Editing a minibinder against a bacterial TRX domain protein

The target is a bacterial spermatogenesis-associated protein 20-like TRX domain-containing protein.

Target sequence: MKIPNQLADSRSPYLLQHADNPVDWKTWSEPAFDEARDLDVPIFLSIGYSTCHWCHVMAHESFENEKIAAEMNDRFVNIKVDLEERPDVDRIYMAYVQSLTGSGGWPMSVWLTPDRKPFYGGTYFPLTTVAGG

Starting binder: DEEKEIEDFAREIMEKLDVPEEYEVDVKAYRDEDGNTVVSFDAKKPNEEFSAEFRSNGSQEPNLPGASLSLQLLIAIVAYYLIKKNR

Structure prediction before any mutation:
């Protein structure tokens, strides 16, 4: 029996698709940022959209895994963003990922300090990103 | 010492995430010529190699196209551990 995460209250079709993940997803919100600061843990930021094929592949392979989710829940405040709701958030962190890896795309994964500064990240593209790097 | 603590922490996290089931990973922590602590990851599986480095001054050199989430989680967890140790 799965207990739904915070995304179950969303109107985003993309976020609703992930409400049953064992990852305890939060929305992009001040309470989530406050939690990261209070616990002194990084934020894991996952950005995608409802028709993104690779977003769903990643979720199925990874975010539905109970062991992976347990470590993510212990180590991070996990935030999922629908780029169609928050294109401003997408633009900021896509710029970081492009500067880091030389390419961009979705699903985008970025790890942030509690004050939302990125320190690591990338995209889920198995064969063509940063190969020339 | 600090380098051993970082390497031991990385190995603990690798086991929790089953990283050795997917990759042969070499993790090294050392101090560079400017005095920064550096953590370097080299990960292999058949036909693929992945590497990343993180420095205590915040610079990084990832080469992780197509790396599994478990390897990315390992790296992010250890990178943040390094960030915290250098505050």
């Amino acid at each position: 029996m799965k207990i739904p995460n915070q995304l179950a209250d969303s109107r985003s079709p993309y976020l609703l698709q992930h409400a049953d993940n064992p990852v305890d997803w939060k929305t992009w919100s001040e309470p989530a940022f406050d939690e990261a600061r209070d616990l002194d843990v990084p934020i894991f930021l996952s950005i995608g959209y409802s028709t993104c094929h690779w977003c769903h592949v990643m979720a199925h392979e990874s975010f539905e895994n109970e062991k992976i989710a347990a470590e993510m829940n212990d180590r991070f405040v996990n935030i999922k963003v629908d780029l169609e709701e928050r294109p401003d958030v997408d633009r900021i962190y896509m710029a970081y990922v492009q500067s880091l890896t030389g390419s961009g795309g979705w699903p985008m994964s970025v790890w942030l300090t509690p004050d939302r500064k990125p320190f690591y990240g990338g995209t889920y593209f198995p064969l063509t990103t940063v190969a020339g790097g | 010492d600090e380098e051993k603590e970082i390497e031991d922490f990385a190995r603990e996290i690798m086991e929790k995430l089953d990283v050795p089931e997917e990759y042969e990973v070499d993790v090294k922590a050392y101090r560079d010529e400017d005095g920064n602590t550096v953590v370097s990851f080299d990960a292999k599986k058949p036909n693929e190699e992945f590497s990343a480095e993180f420095r205590s001054n915040g610079s990084q050199e990832p080469n992780l196209p197509g790396a599994s989430l478990s390897l990315q989680l390992l790296i992010a967890i250890v990178a943040y551990y390094l960030i915290k140790k250098n505050r």

Every structure and outcome here is a computed prediction, and none comes from a binding experiment.

1. Q: What does F54Y+L64K do to the starting binder, whose Phe54 rests on target Tyr120 and whose Leu64 just grazes it? A: Predicted affinity is about unchanged, so the starting design stays. Tyr54 only brushes target Phe119, and Lys64 makes no lasting contact. Neither old contact seems essential here.

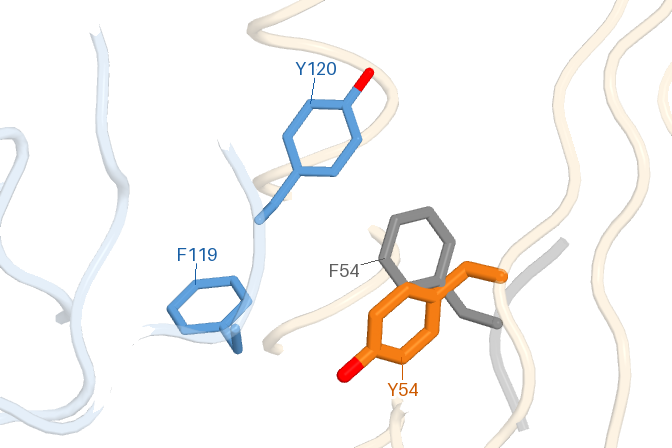
F54Y is shown with target Phe119 and Tyr120, with the old side chain gray, the new one orange and target residues blue. In every panel, a dashed line is a polar contact in that particular model; the description keeps to bonds found in a majority of the models.

2. Q: Binder Lys16 lies against target Glu71, near the like-charged Arg75, and Pro65 is free. Binder Tyr80 hydrogen-bonds to target Asp40 and packs against Val41, Pro42, Thr113, Pro114 and Phe119, while binder Arg87 forms a salt bridge with Asp40. How does K16M+P65E+Y80F+R87G fare? A: The modelled interface deteriorates. Met16 meets target Arg75, Phe80 keeps the ring's packing, and Glu65 and Gly87 hold nothing. Losing both polar links to Asp40 together may contribute.

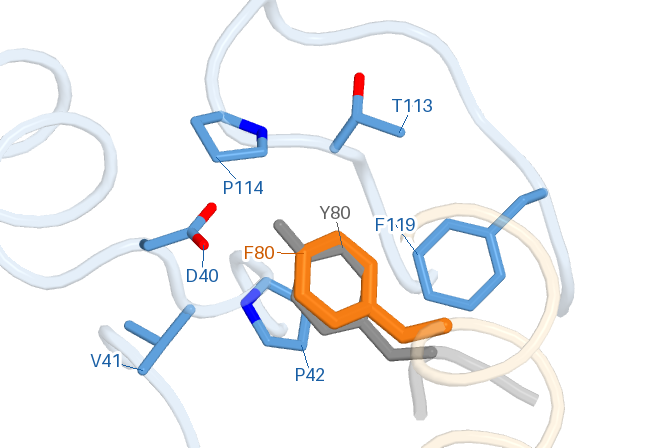
Y80F is shown with target Asp40, Val41, Pro42, Thr113, Pro114 and Phe119.

3. Q: What about G66V+L69W+L73I+R87T? Binder Gly66 skims target Phe125 and Pro126, Leu69 touches target Ser62 and Phe63, Leu73 sits on target Met72, Phe76 and Trp111, and Arg87 pairs with target Asp40. A: Predicted affinity falls. Val66 reaches target Phe125, and Trp69 spreads across the surrounding surface and adds hydrogen bonds. However, Ile73 loses target Trp111 and Thr87 loses the salt bridge. Broad new packing at one position need not offset changes elsewhere.

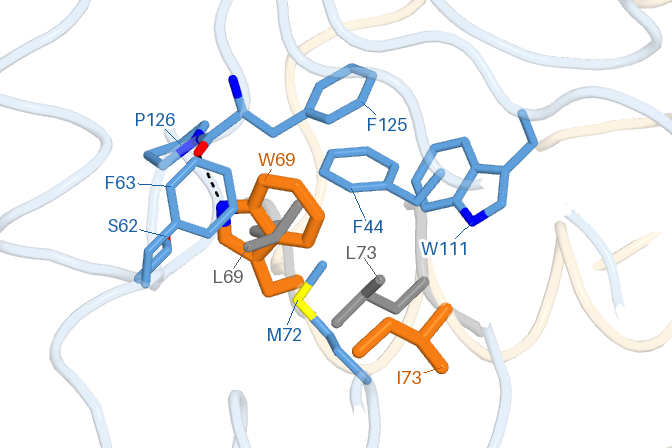
L69W and L73I are shown with target Phe44, Ser62, Phe63, Met72, Trp111, Phe125 and Pro126.

4. Q: Binder Lys16 is near target Glu71 and Arg75, Pro62 touches target Leu100, Gln72 grazes target Trp111 and Tyr120, and Tyr80 bonds to target Asp40. What follows from K16D+P62F+Q72H+Y80F? A: The modelled interface improves, making this the best design so far. Asp16 forms a salt bridge with target Arg75, and Phe62 covers target Leu100 and Tyr120. His72 hydrogen-bonds to Tyr120 and touches target Phe125, while Phe80 stays packed. Binder Glu22 and Tyr23 also gain hydrogen bonds to target Thr129. Turning charge repulsion into attraction plausibly helps, but the four edits share the credit.

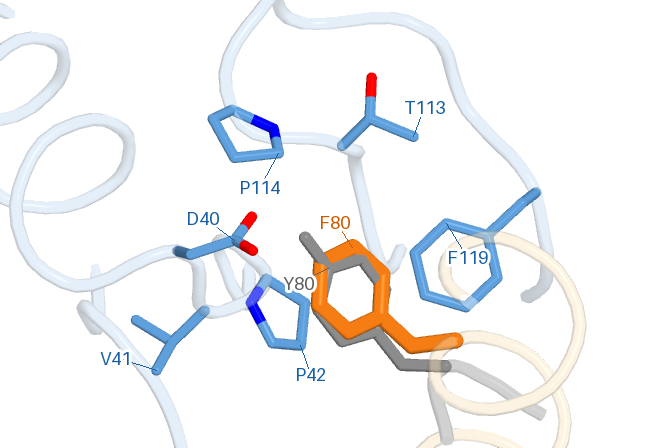
Y80F is shown among target Asp40, Val41, Pro42, Thr113, Pro114 and Phe119.

5. Q: How does F62M+R87I compare, given that binder Phe62 covers target Leu100 and Tyr120 and Arg87 pairs with target Asp40? A: It is level by the score and is not kept. Met62 touches the same residues, while Ile87 has no partner. The salt bridge from the binder's last residue appears dispensable in this setting.

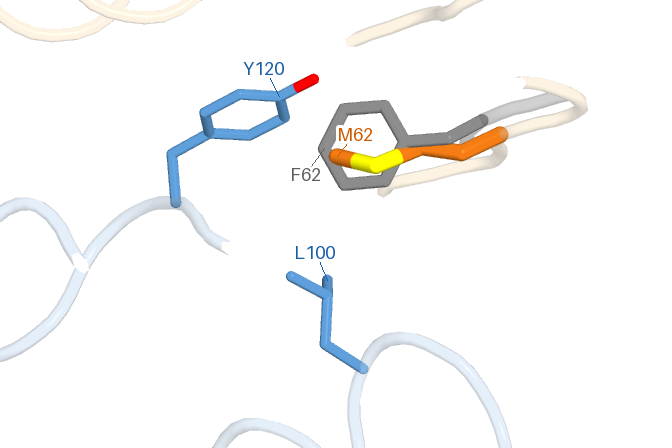
F62M is shown with target Leu100 and Tyr120.

6. Q: Binder Glu48 skims the target's tail from Thr129 to Gly133, and Phe62 lies on target Leu100 and Tyr120. What does E48S+F62A do? A: Predicted affinity holds steady, and the best design so far stands. Neither small side chain keeps a contact, and binder Glu22 releases target Thr129. Binder Gln60 regains its starting contacts with target Tyr96 and Leu100, which may compensate.

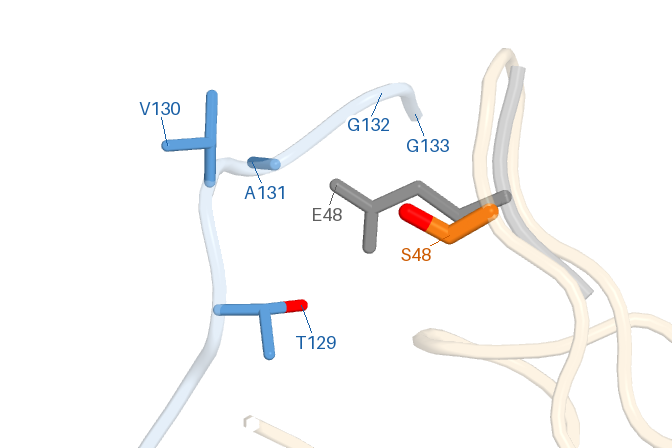
E48S is shown with target Thr129, Val130, Ala131, Gly132 and Gly133.

7. Q: In the binder's second helix, Ile77 leans on target Arg75 and Phe76, and Lys84 forms a salt bridge with target Asp40. What happens with I77Y+K84Y? A: The variant is inferior by the score. Tyr77 finds no additional partner, and Tyr84 trades the salt bridge for packing on target Phe119, which binder Ala79 no longer reaches. A positive charge may suit position 84 better than a ring.

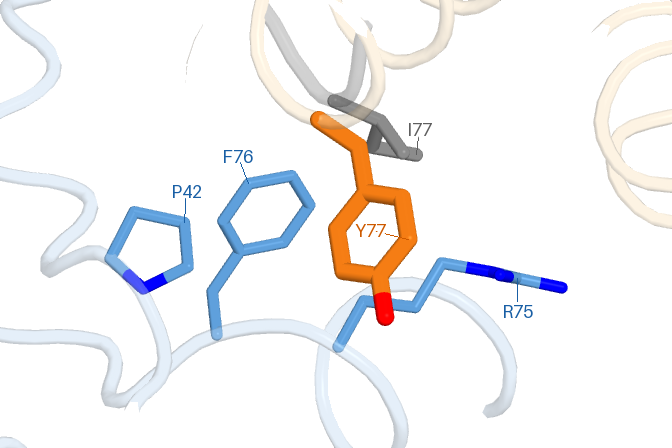
I77Y is shown with target Pro42, Arg75 and Phe76.

8. Q: Binder Asp16 pairs with target Arg75 and makes a backbone hydrogen bond to target Lys67, while Glu22 hydrogen-bonds to target Thr129. What is the effect of D16N+E22Q? A: Predicted affinity falls. Both amides only brush the target, and those bonds disappear. Because shape hardly changes, the negative charge probably matters at one or both positions: carboxylates attract arginine and are strong hydrogen-bond acceptors.

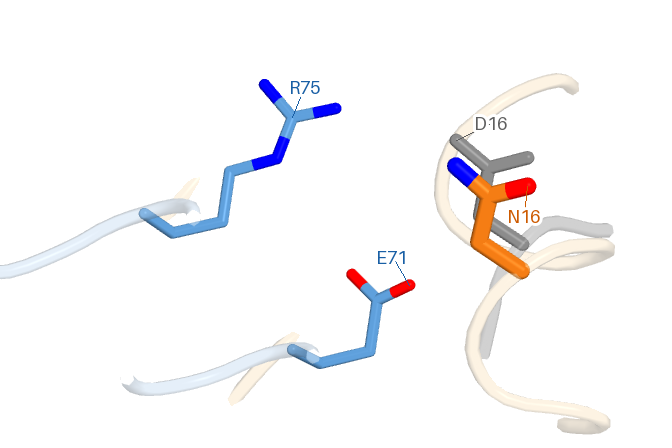
D16N is shown with target Glu71 and Arg75.

9. Q: How does I13E+Q60V+S68W+L73I fare? Binder Ile13 grazes target Arg75, Gln60 bonds to the backbone of target Phe119, Ser68 touches target Thr128, and Leu73 rests on target Met72 and Phe76. A: The modelled interface deteriorates sharply. Glu13 pairs with Arg75, but binder Asp16 loses it, so the salt bridge has only moved. Val60 touches target Leu100 without the hydrogen bond, Trp68 adds target Leu127, and Ile73 loses Met72. The new packing seems a poor exchange, though no single edit can be blamed.

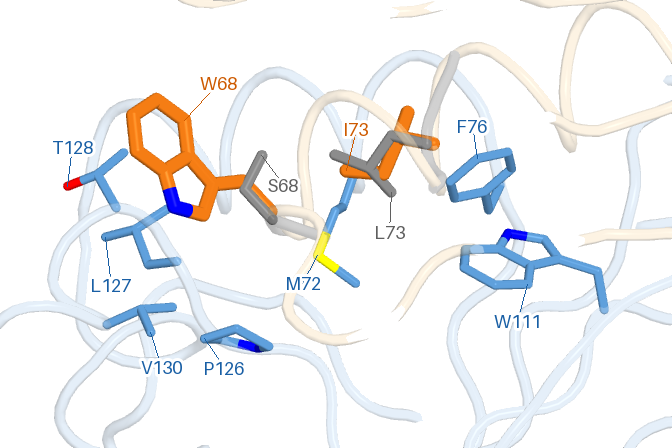
S68W and L73I are shown with target Met72, Phe76, Trp111, Pro126, Leu127, Thr128 and Val130.

10. Q: Binder Phe50 lies against target Thr129, and Leu64 now rests on target Tyr120. What does F50M+L64A bring? A: It is inferior by the score. Both positions lose contact, as do hydrogen bonds from binder Glu22 to Thr129 and from the backbone of binder Gly66 to target Val130. The ring at 50 may help seat the target's tail.

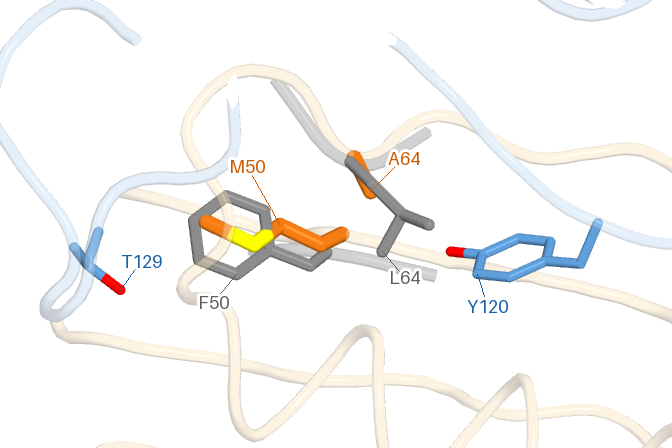
F50M and L64A are shown with target Tyr120 and Thr129.

11. Q: What comes of F50Y+S70P, where binder Phe50 touches target Thr129 and Ser70 has no regular partner? A: Predicted affinity rises, and this becomes the best design so far. Tyr50 retains the contact, and Pro70 packs against target Leu127. Proline may also steady the start of the binder's second helix, although its effect cannot be separated from the tyrosine's.

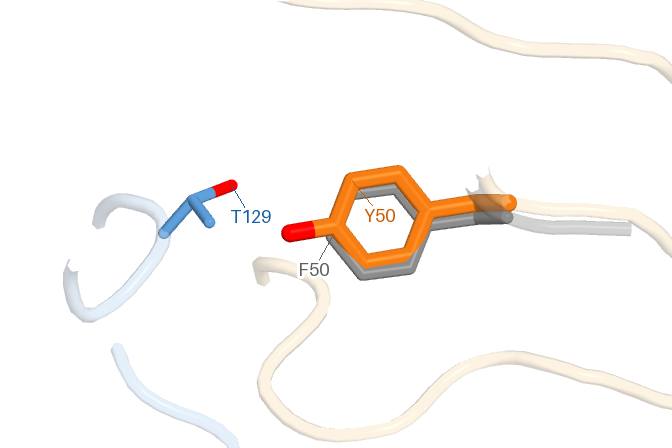
F50Y is shown with target Thr129.

12. Q: Binder Tyr30 has no steady contact with the target, and Lys45 lies along target Thr129. What does Y30W+K45R do? A: The modelled interface is about as good as before, and the edits are dropped. Trp30 remains out of contact and Arg45 packs like the lysine, so either long, basic side chain seems to serve.

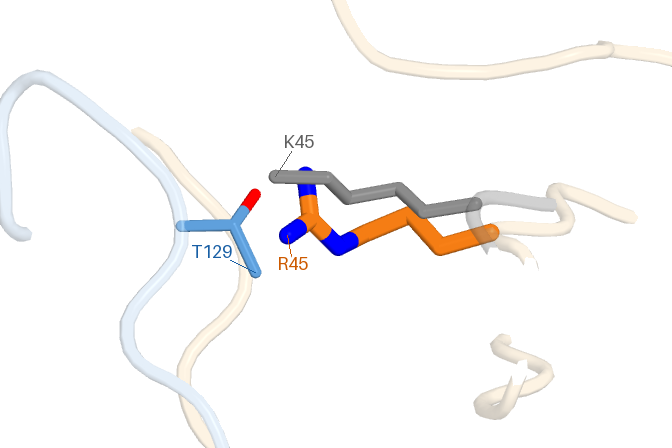
K45R is shown with target Thr129.

13. Q: And K44V+K45R, which changes the same Lys45 on target Thr129 along with binder Lys44, a residue with no target partner? A: Predicted affinity falls. Arg45 adds a hydrogen bond to Thr129 and Val44 touches nothing, so the contacts do not explain the loss. Since K45R was tolerated in variant 12, suspicion falls on K44V, perhaps acting through the binder's own fold.

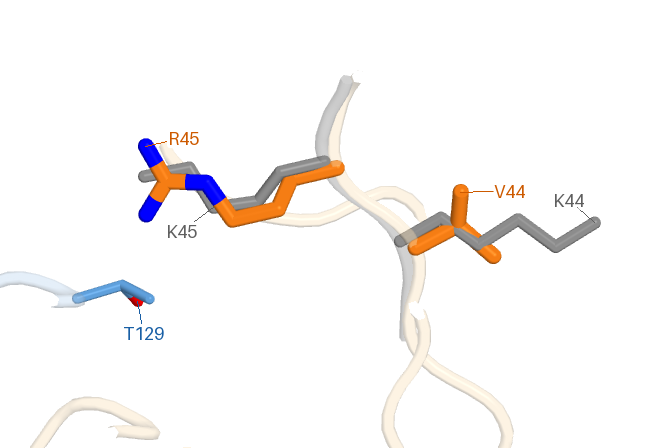
K45R and K44V are shown with target Thr129.

14. Q: Binder Asp16 pairs with target Arg75, Leu73 sits on target Met72 and Phe76, Ile75 touches target Tyr120, and Lys84 pairs with target Asp40. How does D16E+L73I+I75V+K84F compare? A: It is far inferior by the score. The longer Glu16 keeps its salt bridge but approaches the like-charged target Glu71. Ile73 again loses Met72, Val75 keeps Tyr120, and Phe84 leaves Asp40 for target Thr113 and Phe119. Poorer charge matching and thinner packing probably add up.

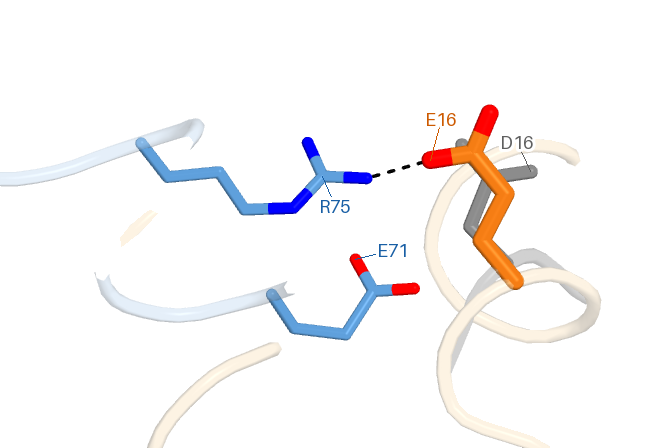
D16E is shown with target Glu71 and Arg75.

15. Q: What follows from Y50F+F62Y+L69I+H72Q? Binder Tyr50 touches target Thr129, and Phe62 covers target Leu100 and Tyr120. Binder Leu69 and His72 flank target Phe125, with His72 also bonding to Tyr120. A: The modelled interface deteriorates. Phe50, Tyr62 and Gln72 keep their predecessors' contacts, but Ile69 leaves Phe125 for target Ser62, Ile68 and Leu127. Binder Gly66 loses its backbone bond to target Val130, so a disturbed hold on the tail is one possible reason.

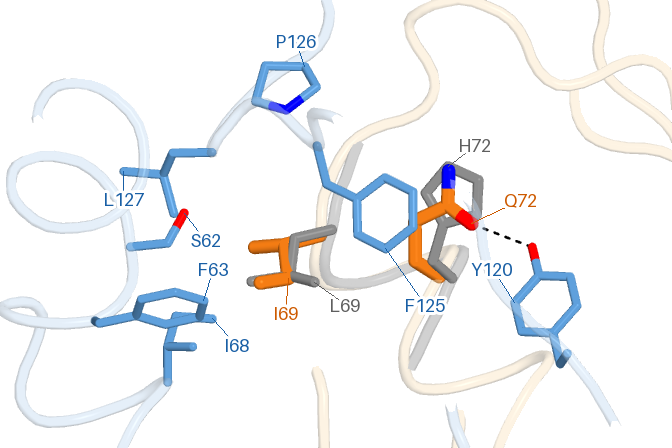
L69I and H72Q are shown with target Ser62, Phe63, Ile68, Tyr120, Phe125, Pro126 and Leu127.

16. Q: Binder Glu22 bonds to target Thr129, Ala76 fits against target Trp111 and Tyr120, Ala79 touches target Phe119, and Arg87 pairs with target Asp40. What does E22D+A76P+A79L+R87Y do? A: Predicted affinity falls steeply. The binder shifts on the target, Asp22 and Tyr87 have no partners, and other links to the target's tail break. Pro76 keeps its neighbors and Leu79 adds Tyr120. A mid-helix proline could distort the binding face, and the shorter acid at 22 may not reach Thr129.

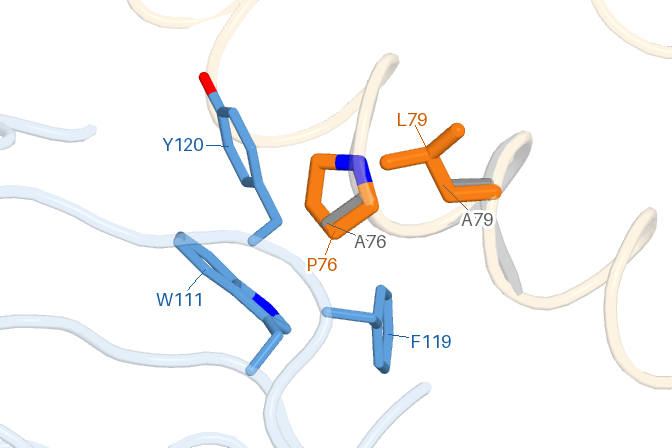
A76P and A79L are shown with target Trp111, Phe119 and Tyr120.

17. Q: Binder Ile13 only grazes target Arg75, and Pro46 sits in a loop without a target partner. What is the effect of I13T+P46N? A: The variant is superior by the score and becomes the best design so far. Thr13 still just grazes Arg75 and Asn46 makes no steady contact, so the contacts offer no explanation. The benefit may lie in the binder's own conformation.

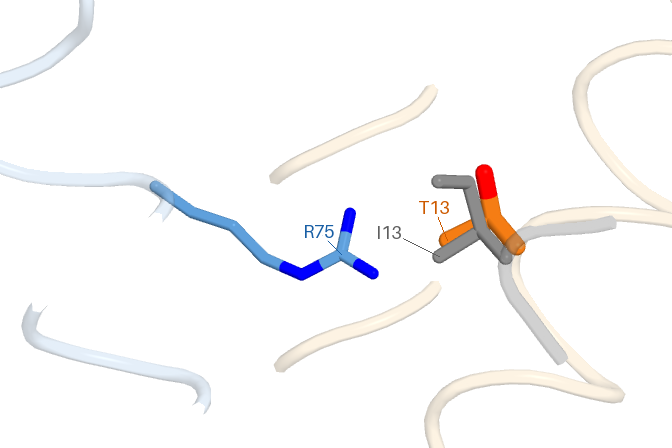
I13T is shown with target Arg75.

18. Q: With binder Lys45 on target Thr129 and Ala79 on target Phe119, how does K45R+A79V fare? A: Predicted affinity is essentially unchanged, and the variant is not kept. Both positions retain their partners, although binder Ala76 loses target Tyr120. There seems to be room for valine at 79, with no evident benefit.

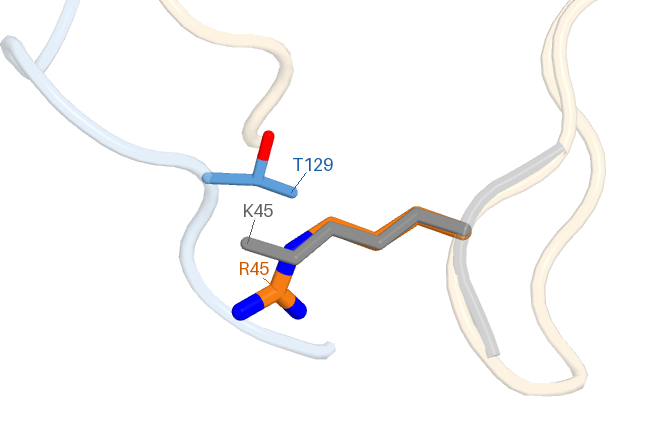
K45R is shown beside target Thr129.

The best design overall is variant 17, which carries I13T+K16D+P46N+F50Y+P62F+S70P+Q72H+Y80F. It is far superior to the start by the score, and its interface is predicted with confidence.

Final binder: DEEKEIEDFARETMEDLDVPEEYEVDVKAYRDEDGNTVVSFDAKKNNEEYSAEFRSNGSQEFNLPGASLPLHLLIAIVAFYLIKKNR

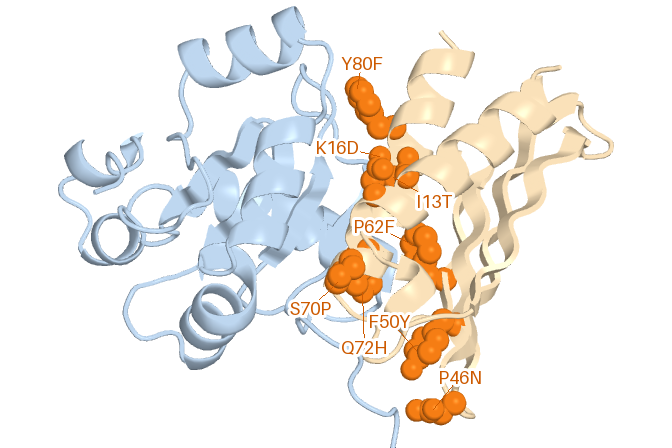
The final complex has the target in pale blue, the binder in pale orange and the side chains that differ from the start as orange spheres.

The predictions favor a binder helix that lays nonpolar side chains across the target's aromatic surface. Binder Leu69 meets target Phe125, Leu73 and Ile77 share target Phe76, and the small Ala76 fits against target Trp111 and Tyr120. Binder Ile75 also touches Tyr120, while Ala79, Phe80 and Ile83 surround target Phe119. Binder His72 and Gln60 add hydrogen bonds to Tyr120 and the Phe119 backbone.

At the edges, the predictions favor matched charges: binder Asp16 for target Arg75, Asp18 for target Lys67, and Lys84 for target Asp40. For the target's tail, they favor binder Glu22 and Tyr23 bonding to Thr129, with a ring at 50 and a long basic residue at 45 beside it. The backbones of binder Gly66 and Leu69 bond to target Val130 and Pro126. Binder positions 62 and 87 appear more forgiving.

The predictions argue against isoleucine at binder position 73, rings at 84, neutral amides at 16 and 22 together, and proline at 76. Each was tried only in combination with other edits, so these are cautions rather than proven rules.